The target is elongation factor 1-beta from a Euryarchaeota archaeon.

Target sequence: MGTVSVIYRVLPQDVETNIETIMEEIKKAVPSDVTLRGMQVKDVAFGLKEVLVAVLMKDEGGKADEVEKKLSTISGVGSVDVLDITLV

Starting nanobody, numbered sequentially along the chain: QVQLQESGGGLVQAGGSLRLSCAASGNIFSIDAMGWYRQAPGKEREFVAGILRGGFTFYADSVKGRFTISRDNAKNTVYLQMNSLKPEDTAVYYCAVDARTRDNPSRYEIYWGQGTQVTVSS

Folding the sequences together gives this model.
């Protein structure tokens, strides 16, 4: 019925993975019915970085999981986690 | 305030295996990540493997498929199983822990072990 804001945590497979390439692939992977609000790169540990991905989507069952799966298939991505889901 | 006790280094022939251990103790508030670096003579210290609190593991390309990192959070201990060792793996291996202490719980710092020698003969 409403709109949700979702924040994903995207971790690359290793420290040598180019984070900018992952960010470009995220832009391509976000479905057309999902709004990409922005991305932020943060340091994690030992030179590993993460991308925090903020999106808006309709509050429909399974949609957040669908996007999570799409992001997980990006080459060079090691894991994707949902950090936050908020009705807006 | 964080003490790291490393063990498991030694001399091994190429193709062999070693398992390194590192236990962290002291005035620990939290451990966010544990890992291993190595340094060969005349070279810069380089990252080998890391593991996050939640179990996510990541490796340098040179050791992928041959080395496996794991941790036992109850014992604050990290392990490095090193298989298919090559002469190029010869180095001092350092345990690294990214942690906060009770004296400074707002600041993450990397704590280093004294190092353990791994020598791989051809």

All structures and binding effects described here were predicted, not measured.

## Variant 1: M34V+D98V

M34V+D98V gave a large predicted loss against the starting design, the first template. The binder's Asp98, in CDR3, had rested against the target's Phe46, which Met34 in CDR1 only grazed. The variant could not be placed confidently on the target, and the two substitutions' effects could not be separated.

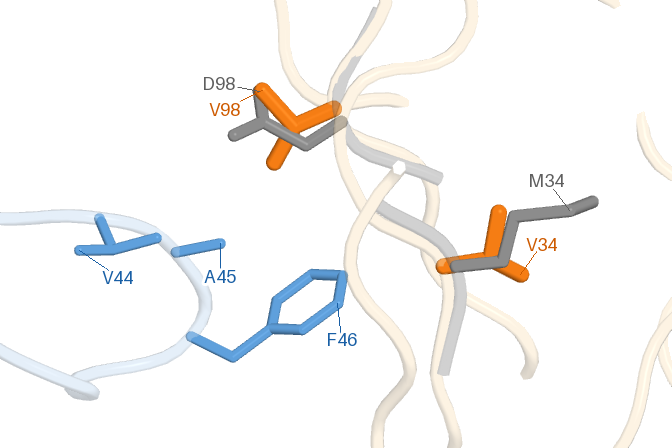
M34V+D98V overlaid on the template's pose near target Val44, Ala45 and Phe46, with old side chains gray, new ones orange and target residues blue. Each close-up shows one of several predicted models, with close polar atoms joined by dashes; the discussion ignores those that don't recur across predictions.

## Variant 2: M34S+D98E

Predicted binding was weaker with M34S+D98E, and the pose was uncertain. Glutamate kept aspartate's charge beside the target's Phe46 but added length. Crowding was one possible cause; shortening the binder's Met34, which usually points into a nanobody's core, was another.

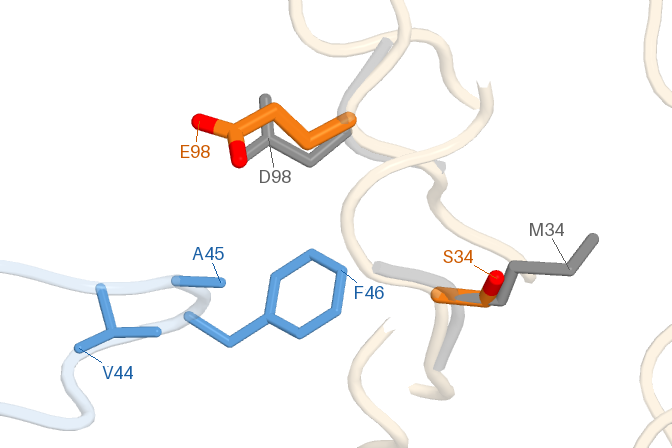
M34S+D98E overlaid on the template's pose near target Val44, Ala45 and Phe46.

## Variant 3: F56L+D98K

F56L+D98K produced a large predicted loss, again without a reliable pose. The binder's Phe56, in CDR2, had covered the target's Leu11, Leu48, Gly78 and Ser79. Leucine removed that flat ring, while lysine put a long, positive side chain at position 98. Either could have been responsible.

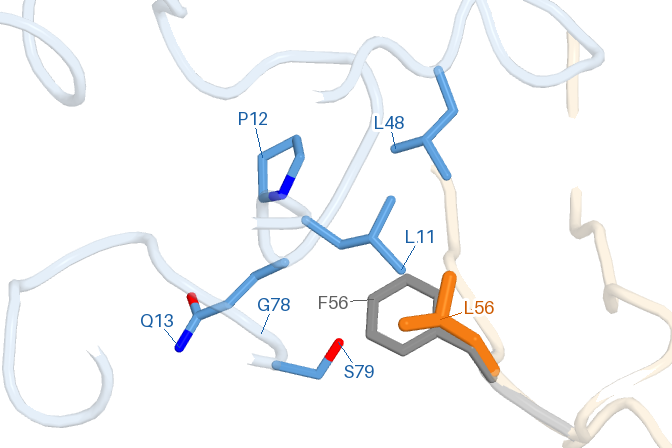
F56L overlaid on the template's pose near target Leu11, Pro12, Gln13, Leu48, Gly78 and Ser79.

## Variant 4: D98L

D98L alone made predicted binding much weaker and left no dependable pose. A hydrophobic side chain might seem a natural partner for the target's Phe46, but this result suggested that position 98 needed polarity, less bulk, or both.

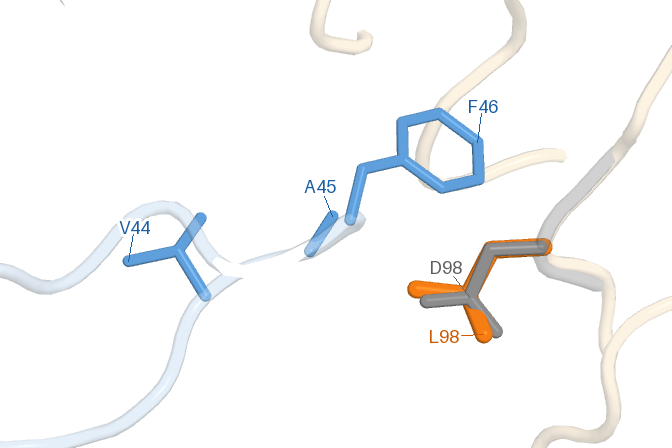
D98L overlaid on the template's pose near target Val44, Ala45 and Phe46.

## Variant 5: A99R+R100K

A99R+R100K brought a predicted gain and became the template. Neither CDR3 position touched the target consistently before or after, so contacts did not explain the result. The added positive charge may have suited this acidic target, or the loop's shape may have shifted.

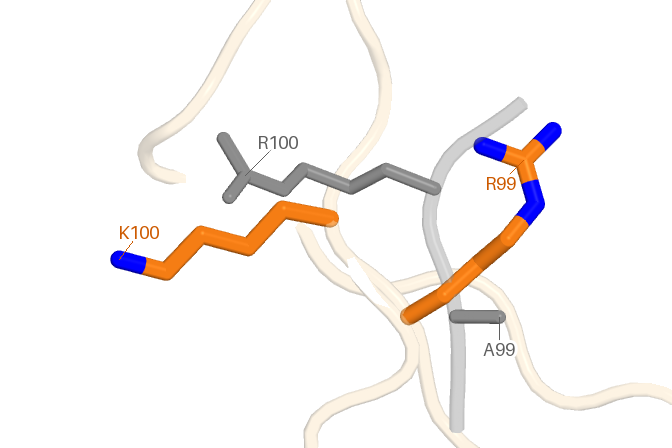
A99R+R100K with the old binder overlaid on the new pose, and no target residue close enough to draw.

## Variant 6: Y59W

With Y59W, predicted binding was stronger, and the substitution was carried forward. The binder's Tyr59, in CDR2, had only brushed the target's Asp14 and Glu16. Trp59 lay against target Gln13 and formed backbone-to-backbone hydrogen bonds with Gln13 and Val15.

Nearby, the binder's Phe56 reached Gln13, and Thr57 and Asp61 gained backbone hydrogen bonds to Gln13 and Glu16, respectively, although binder Lys64 lost its salt bridge to Asp14. Since tyrosine has the same backbone atoms, the larger ring probably helped by settling CDR2 against this target loop.

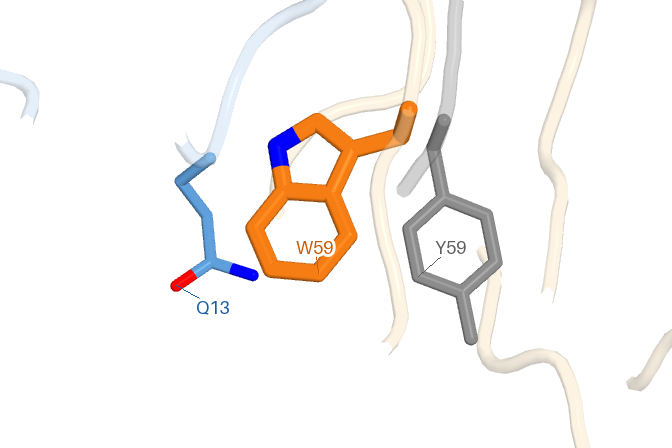
Y59W beside target Gln13.

## Variant 7: M34Y+W59I

M34Y+W59I led to a predicted loss. Binder Tyr34 skimmed the target's Phe46 as methionine had, but Ile59 lost tryptophan's backbone bonds and barely reached target Asp14 and Glu16. Binder residues 56 and 57 let go of Gln13, and Asp98 lost a hydrogen bond it had been making to Phe46's backbone. The Lys64 salt bridge returned, so the previous variant's changes were largely reversed, pointing toward Trp59 without clearing M34Y.

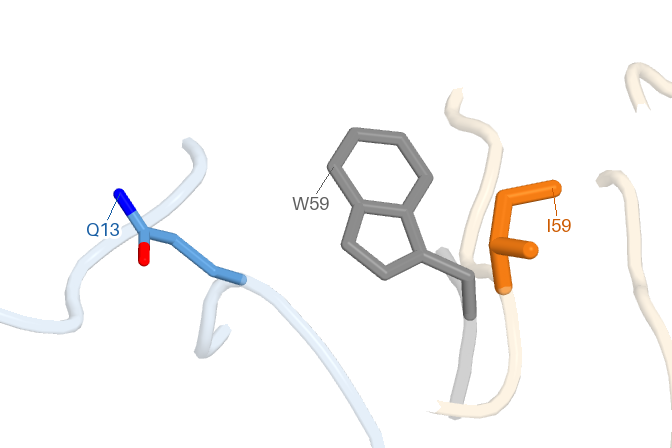
W59I beside target Gln13.

## Variant 8: D98N

D98N left predicted binding about the same, and the template kept aspartate. Asparagine retained the packing against the target's Ala45 and Phe46 but not the hydrogen bond to Phe46's backbone. Neither that bond nor the negative charge seemed essential when the side chain stayed short and polar.

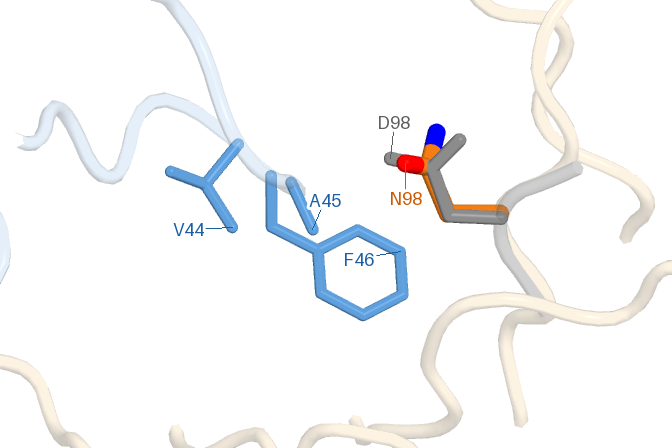
D98N beside target Val44, Ala45 and Phe46.

## Variant 9: F58L+I110L

A large predicted loss followed F58L+I110L, with no trustworthy pose. The binder's Phe58, in CDR2, had packed against the target's Phe46 and Leu48, whereas Ile110 in CDR3 had scarcely met Phe46. Losing the aromatic ring was the likelier cause, though it was not tested alone.

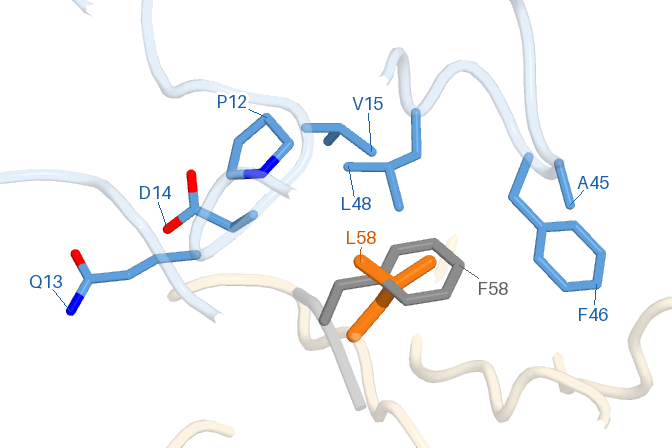
F58L beside target Pro12, Gln13, Asp14, Val15, Ala45, Phe46 and Leu48.

## Variant 10: G50D+L52K

G50D+L52K sharply weakened predicted binding, and the pose became uncertain. In the binder's CDR2, Gly50 had sat at the edge of the target's Phe46, and Leu52 against Val44. Both substitutions put charges beside nonpolar surface, where shedding water would probably be costly.

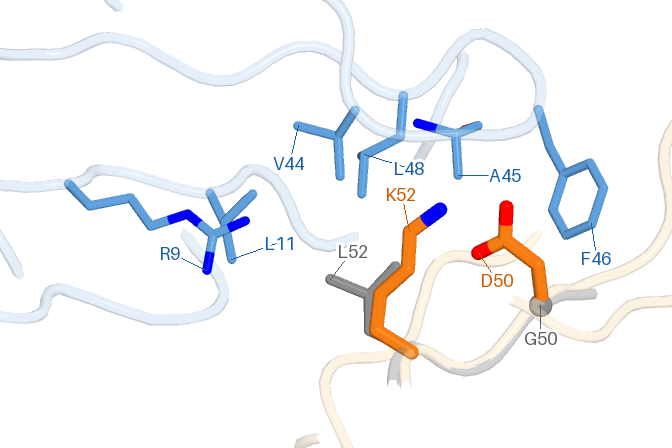
G50D+L52K overlaid on the template's pose near target Arg9, Leu11, Val44, Ala45, Phe46 and Leu48.

## Variant 11: F56Q+F58V

For F56Q+F58V, the predicted loss was large and no convincing pose emerged. The two binder rings had together spanned the target's Leu11, Gln13, Phe46, Leu48, Gly78 and Ser79. Flexible glutamine and small valine presumably could not cover that surface.

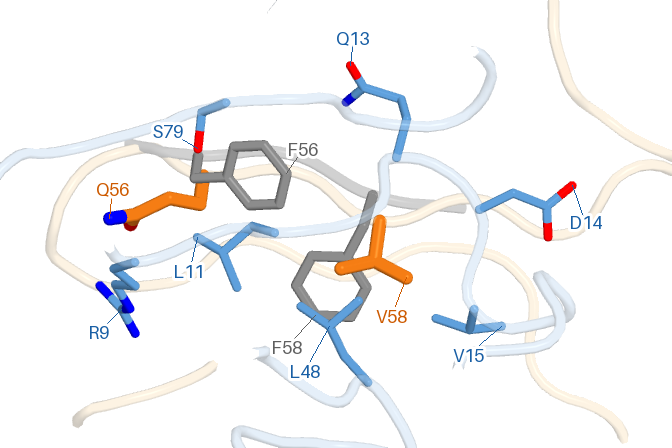
F56Q+F58V overlaid on the template's pose near target Arg9, Leu11, Gln13, Asp14, Val15, Leu48 and Ser79.

## Variant 12: M34H+F56M

Predicted binding weakened with M34H+F56M. Binder His34 stayed marginal to the target's Phe46, and Asp98 lost its hydrogen bond there. Met56 held on to target Leu11 but gave up phenylalanine's contacts with Gln13, Leu48, Gly78 and Ser79, hinting that a flexible chain was a poor stand-in for a ring.

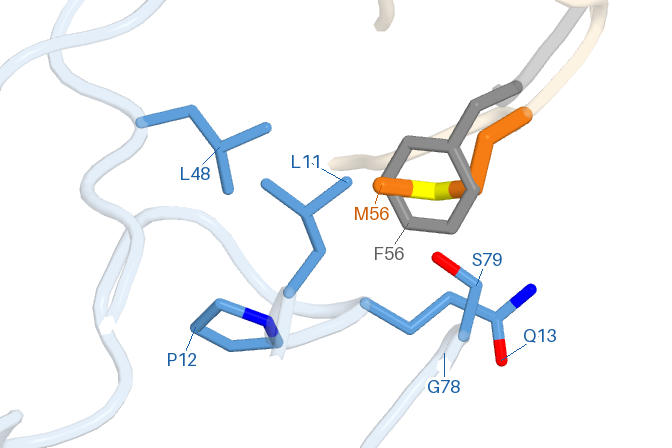
F56M beside target Leu11, Pro12, Gln13, Leu48, Gly78 and Ser79.

## Variant 13: A33W+W59N

A33W+W59N gave much weaker predicted binding, and the variant could not be positioned reliably. The binder's small Ala33, in CDR1, had fitted against the target's Phe46, where tryptophan may have lacked room. Asn59 also removed the ring that had lain against target Gln13.

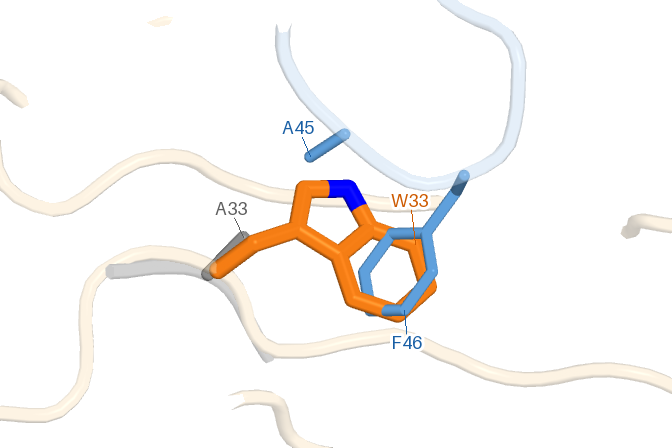
A33W overlaid on the template's pose near target Ala45 and Phe46.

## Variant 14: F56L

F56L, this time alone, caused a large predicted loss. Leucine kept only the contact with the target's Leu11, and the binder's Trp59 lost both its packing on Gln13 and its backbone bonds to Gln13 and Val15. The ring at 56 thus appeared to support neighboring CDR2 contacts in a way that hydrophobicity alone could not.

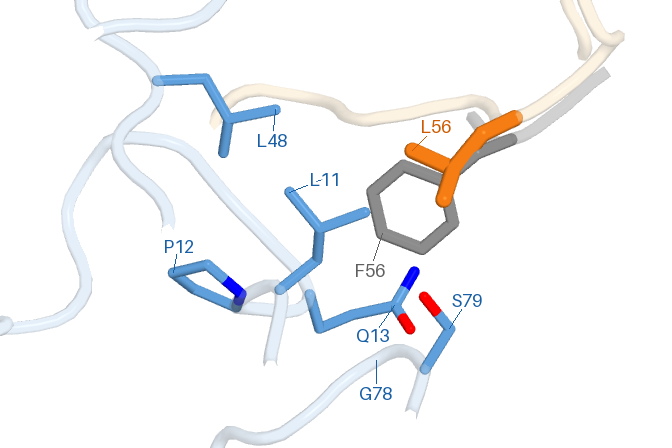
F56L beside target Leu11, Pro12, Gln13, Leu48, Gly78 and Ser79.

## Variant 15: F56H+D98S

F56H+D98S yielded a predicted gain and became the new template. His56 still packed against the target's Leu11 and Gly78, and although it no longer touched Gln13 or Leu48, it hydrogen-bonded to Ser79 and the backbone of Pro12. Ser98 kept the contact with target Phe46 but gave up Ala45 and the hydrogen bond.

Elsewhere, the binder's Leu52 reached Leu11, Phe58 reached Gln13, and Tyr108 in CDR3 bonded to the backbone of target Val44. A polar ring plausibly suited the mixed surface at 56, and serine may have left CDR3 more room, but the credit could not be divided.

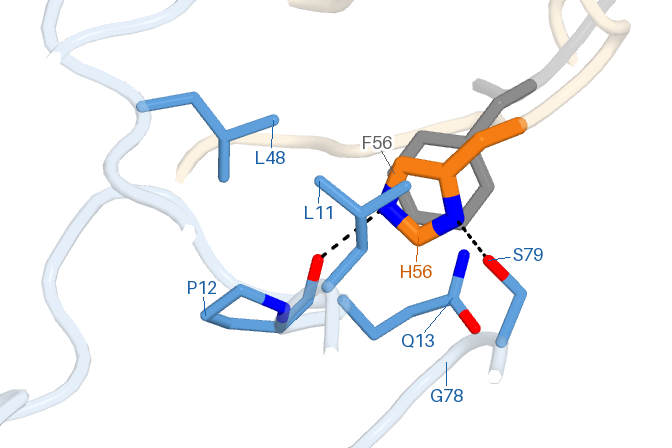
F56H beside target Leu11, Pro12, Gln13, Leu48, Gly78 and Ser79.

## Variant 16: L52Q+F58Y

L52Q+F58Y resulted in a large predicted loss and an unresolved pose. The binder's Leu52 had bridged the target's Leu11 and Val44, while Phe58 had nestled among Gln13, Val15, Phe46 and Leu48. Both substitutions added polar groups to mostly hydrophobic contacts, where they may have lacked partners.

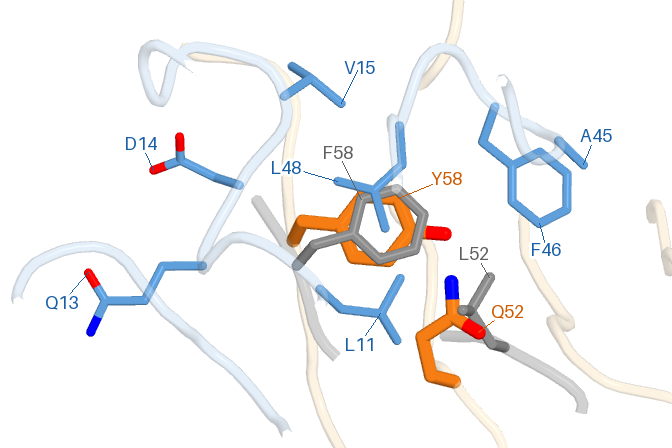
L52Q+F58Y beside target Leu11, Gln13, Asp14, Val15, Ala45, Phe46 and Leu48.

## Variant 17: F58R+Y108H

Predicted binding fell steeply with F58R+Y108H, and no pose was well supported. Arginine brought a charge to the largely nonpolar site of the binder's Phe58. Histidine, shorter than Tyr108, may also have been unable to preserve the packing and hydrogen bond at the target's Val44.

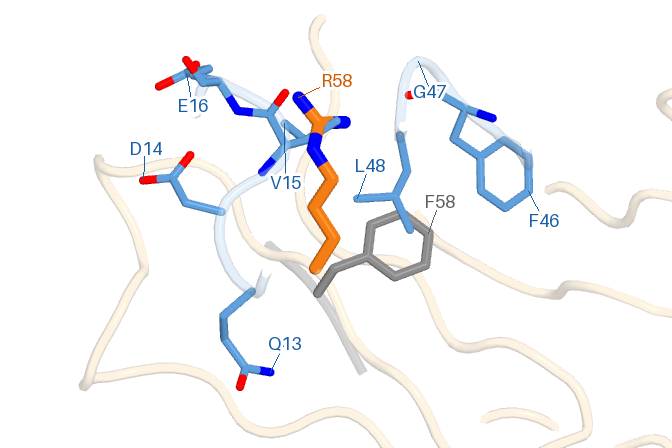
F58R overlaid on the template's pose near target Gln13, Asp14, Val15, Glu16, Phe46, Gly47 and Leu48.

## Variant 18: H56Q+Y108I

H56Q+Y108I made predicted binding far weaker. Binder Gln56 touched only the target's Leu11, losing Gly78 and both of histidine's hydrogen bonds, so polarity without a ring seemed insufficient. Ile108, lacking a hydroxyl, traded tyrosine's hold on target Val44 for packing against Asp43. The binder's Phe58 also slipped off Gln13.

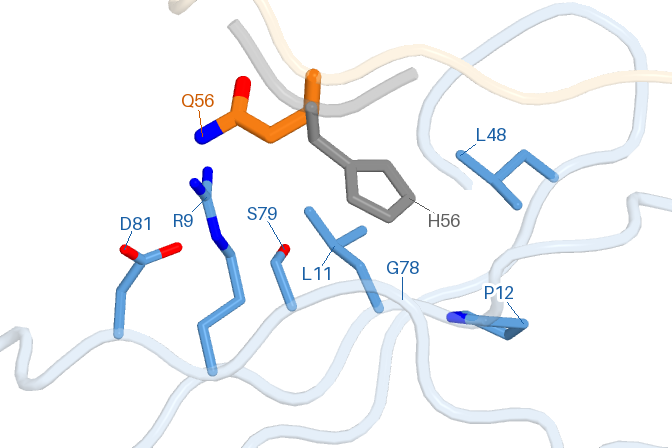
H56Q beside target Arg9, Leu11, Pro12, Leu48, Gly78, Ser79 and Asp81.

## Variant 19: G54N

G54N made little difference to predicted binding and was not kept. The binder's Gly54, in CDR2, had made no stable contact, whereas asparagine hydrogen-bonded to the target's Asp81. At the interface's edge, such a bond may merely have replaced bonds to water.

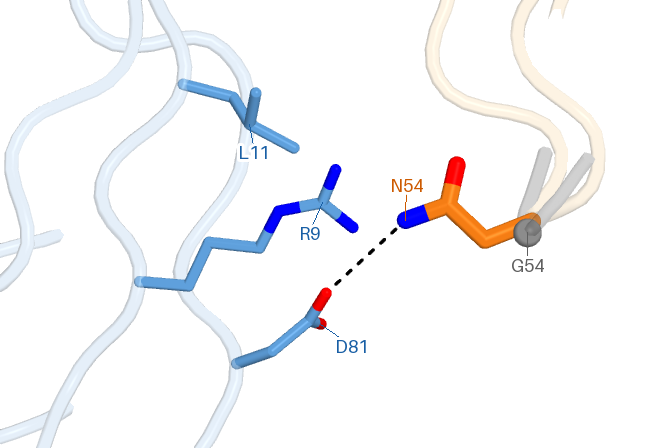
G54N beside target Arg9, Leu11 and Asp81.

## The final design

Variant 15 was the best overall, carrying F56H+Y59W+D98S+A99R+R100K. Its predicted binding was much stronger than the starting design's, with moderate confidence in the modelled interface.

Final sequence: QVQLQESGGGLVQAGGSLRLSCAASGNIFSIDAMGWYRQAPGKEREFVAGILRGGHTFWADSVKGRFTISRDNAKNTVYLQMNSLKPEDTAVYYCAVSRKTRDNPSRYEIYWGQGTQVTVSS

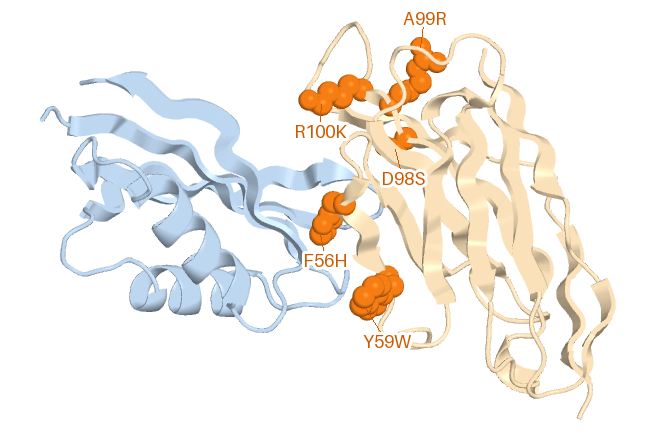
The final complex, with the target pale blue, the binder pale orange and side chains that differ from the start as orange spheres.

## What this target wants from a binder

The predictions favored a close, mostly nonpolar enclosure for the target's Phe46, supplied by binder Ala33, Tyr37, Phe47, Phe58, Ala96, Ser98 and Ile110. Position 98 did best with short, polar serine, aspartate or asparagine. Binder Leu52 and Phe58 covered the hydrophobic surface formed by target Leu11, Val15, Val44 and Leu48.

Around that center, the models preferred rings combined with hydrogen bonding: binder His56 against target Leu11, Pro12, Gly78 and Ser79, Trp59 along the Gln13 to Val15 loop, and Tyr108 at Val44. Arg99 with Lys100 helped without steady contact.

The predictions argued against removing the ring at binder position 56 or placing leucine at 98. More tentatively, because the substitutions came in pairs, they disfavored other long or hydrophobic side chains at 98, bulk at 33, charge or added polarity at 50, 52 and 58, and replacing Met34, Phe58, Trp59 or Tyr108.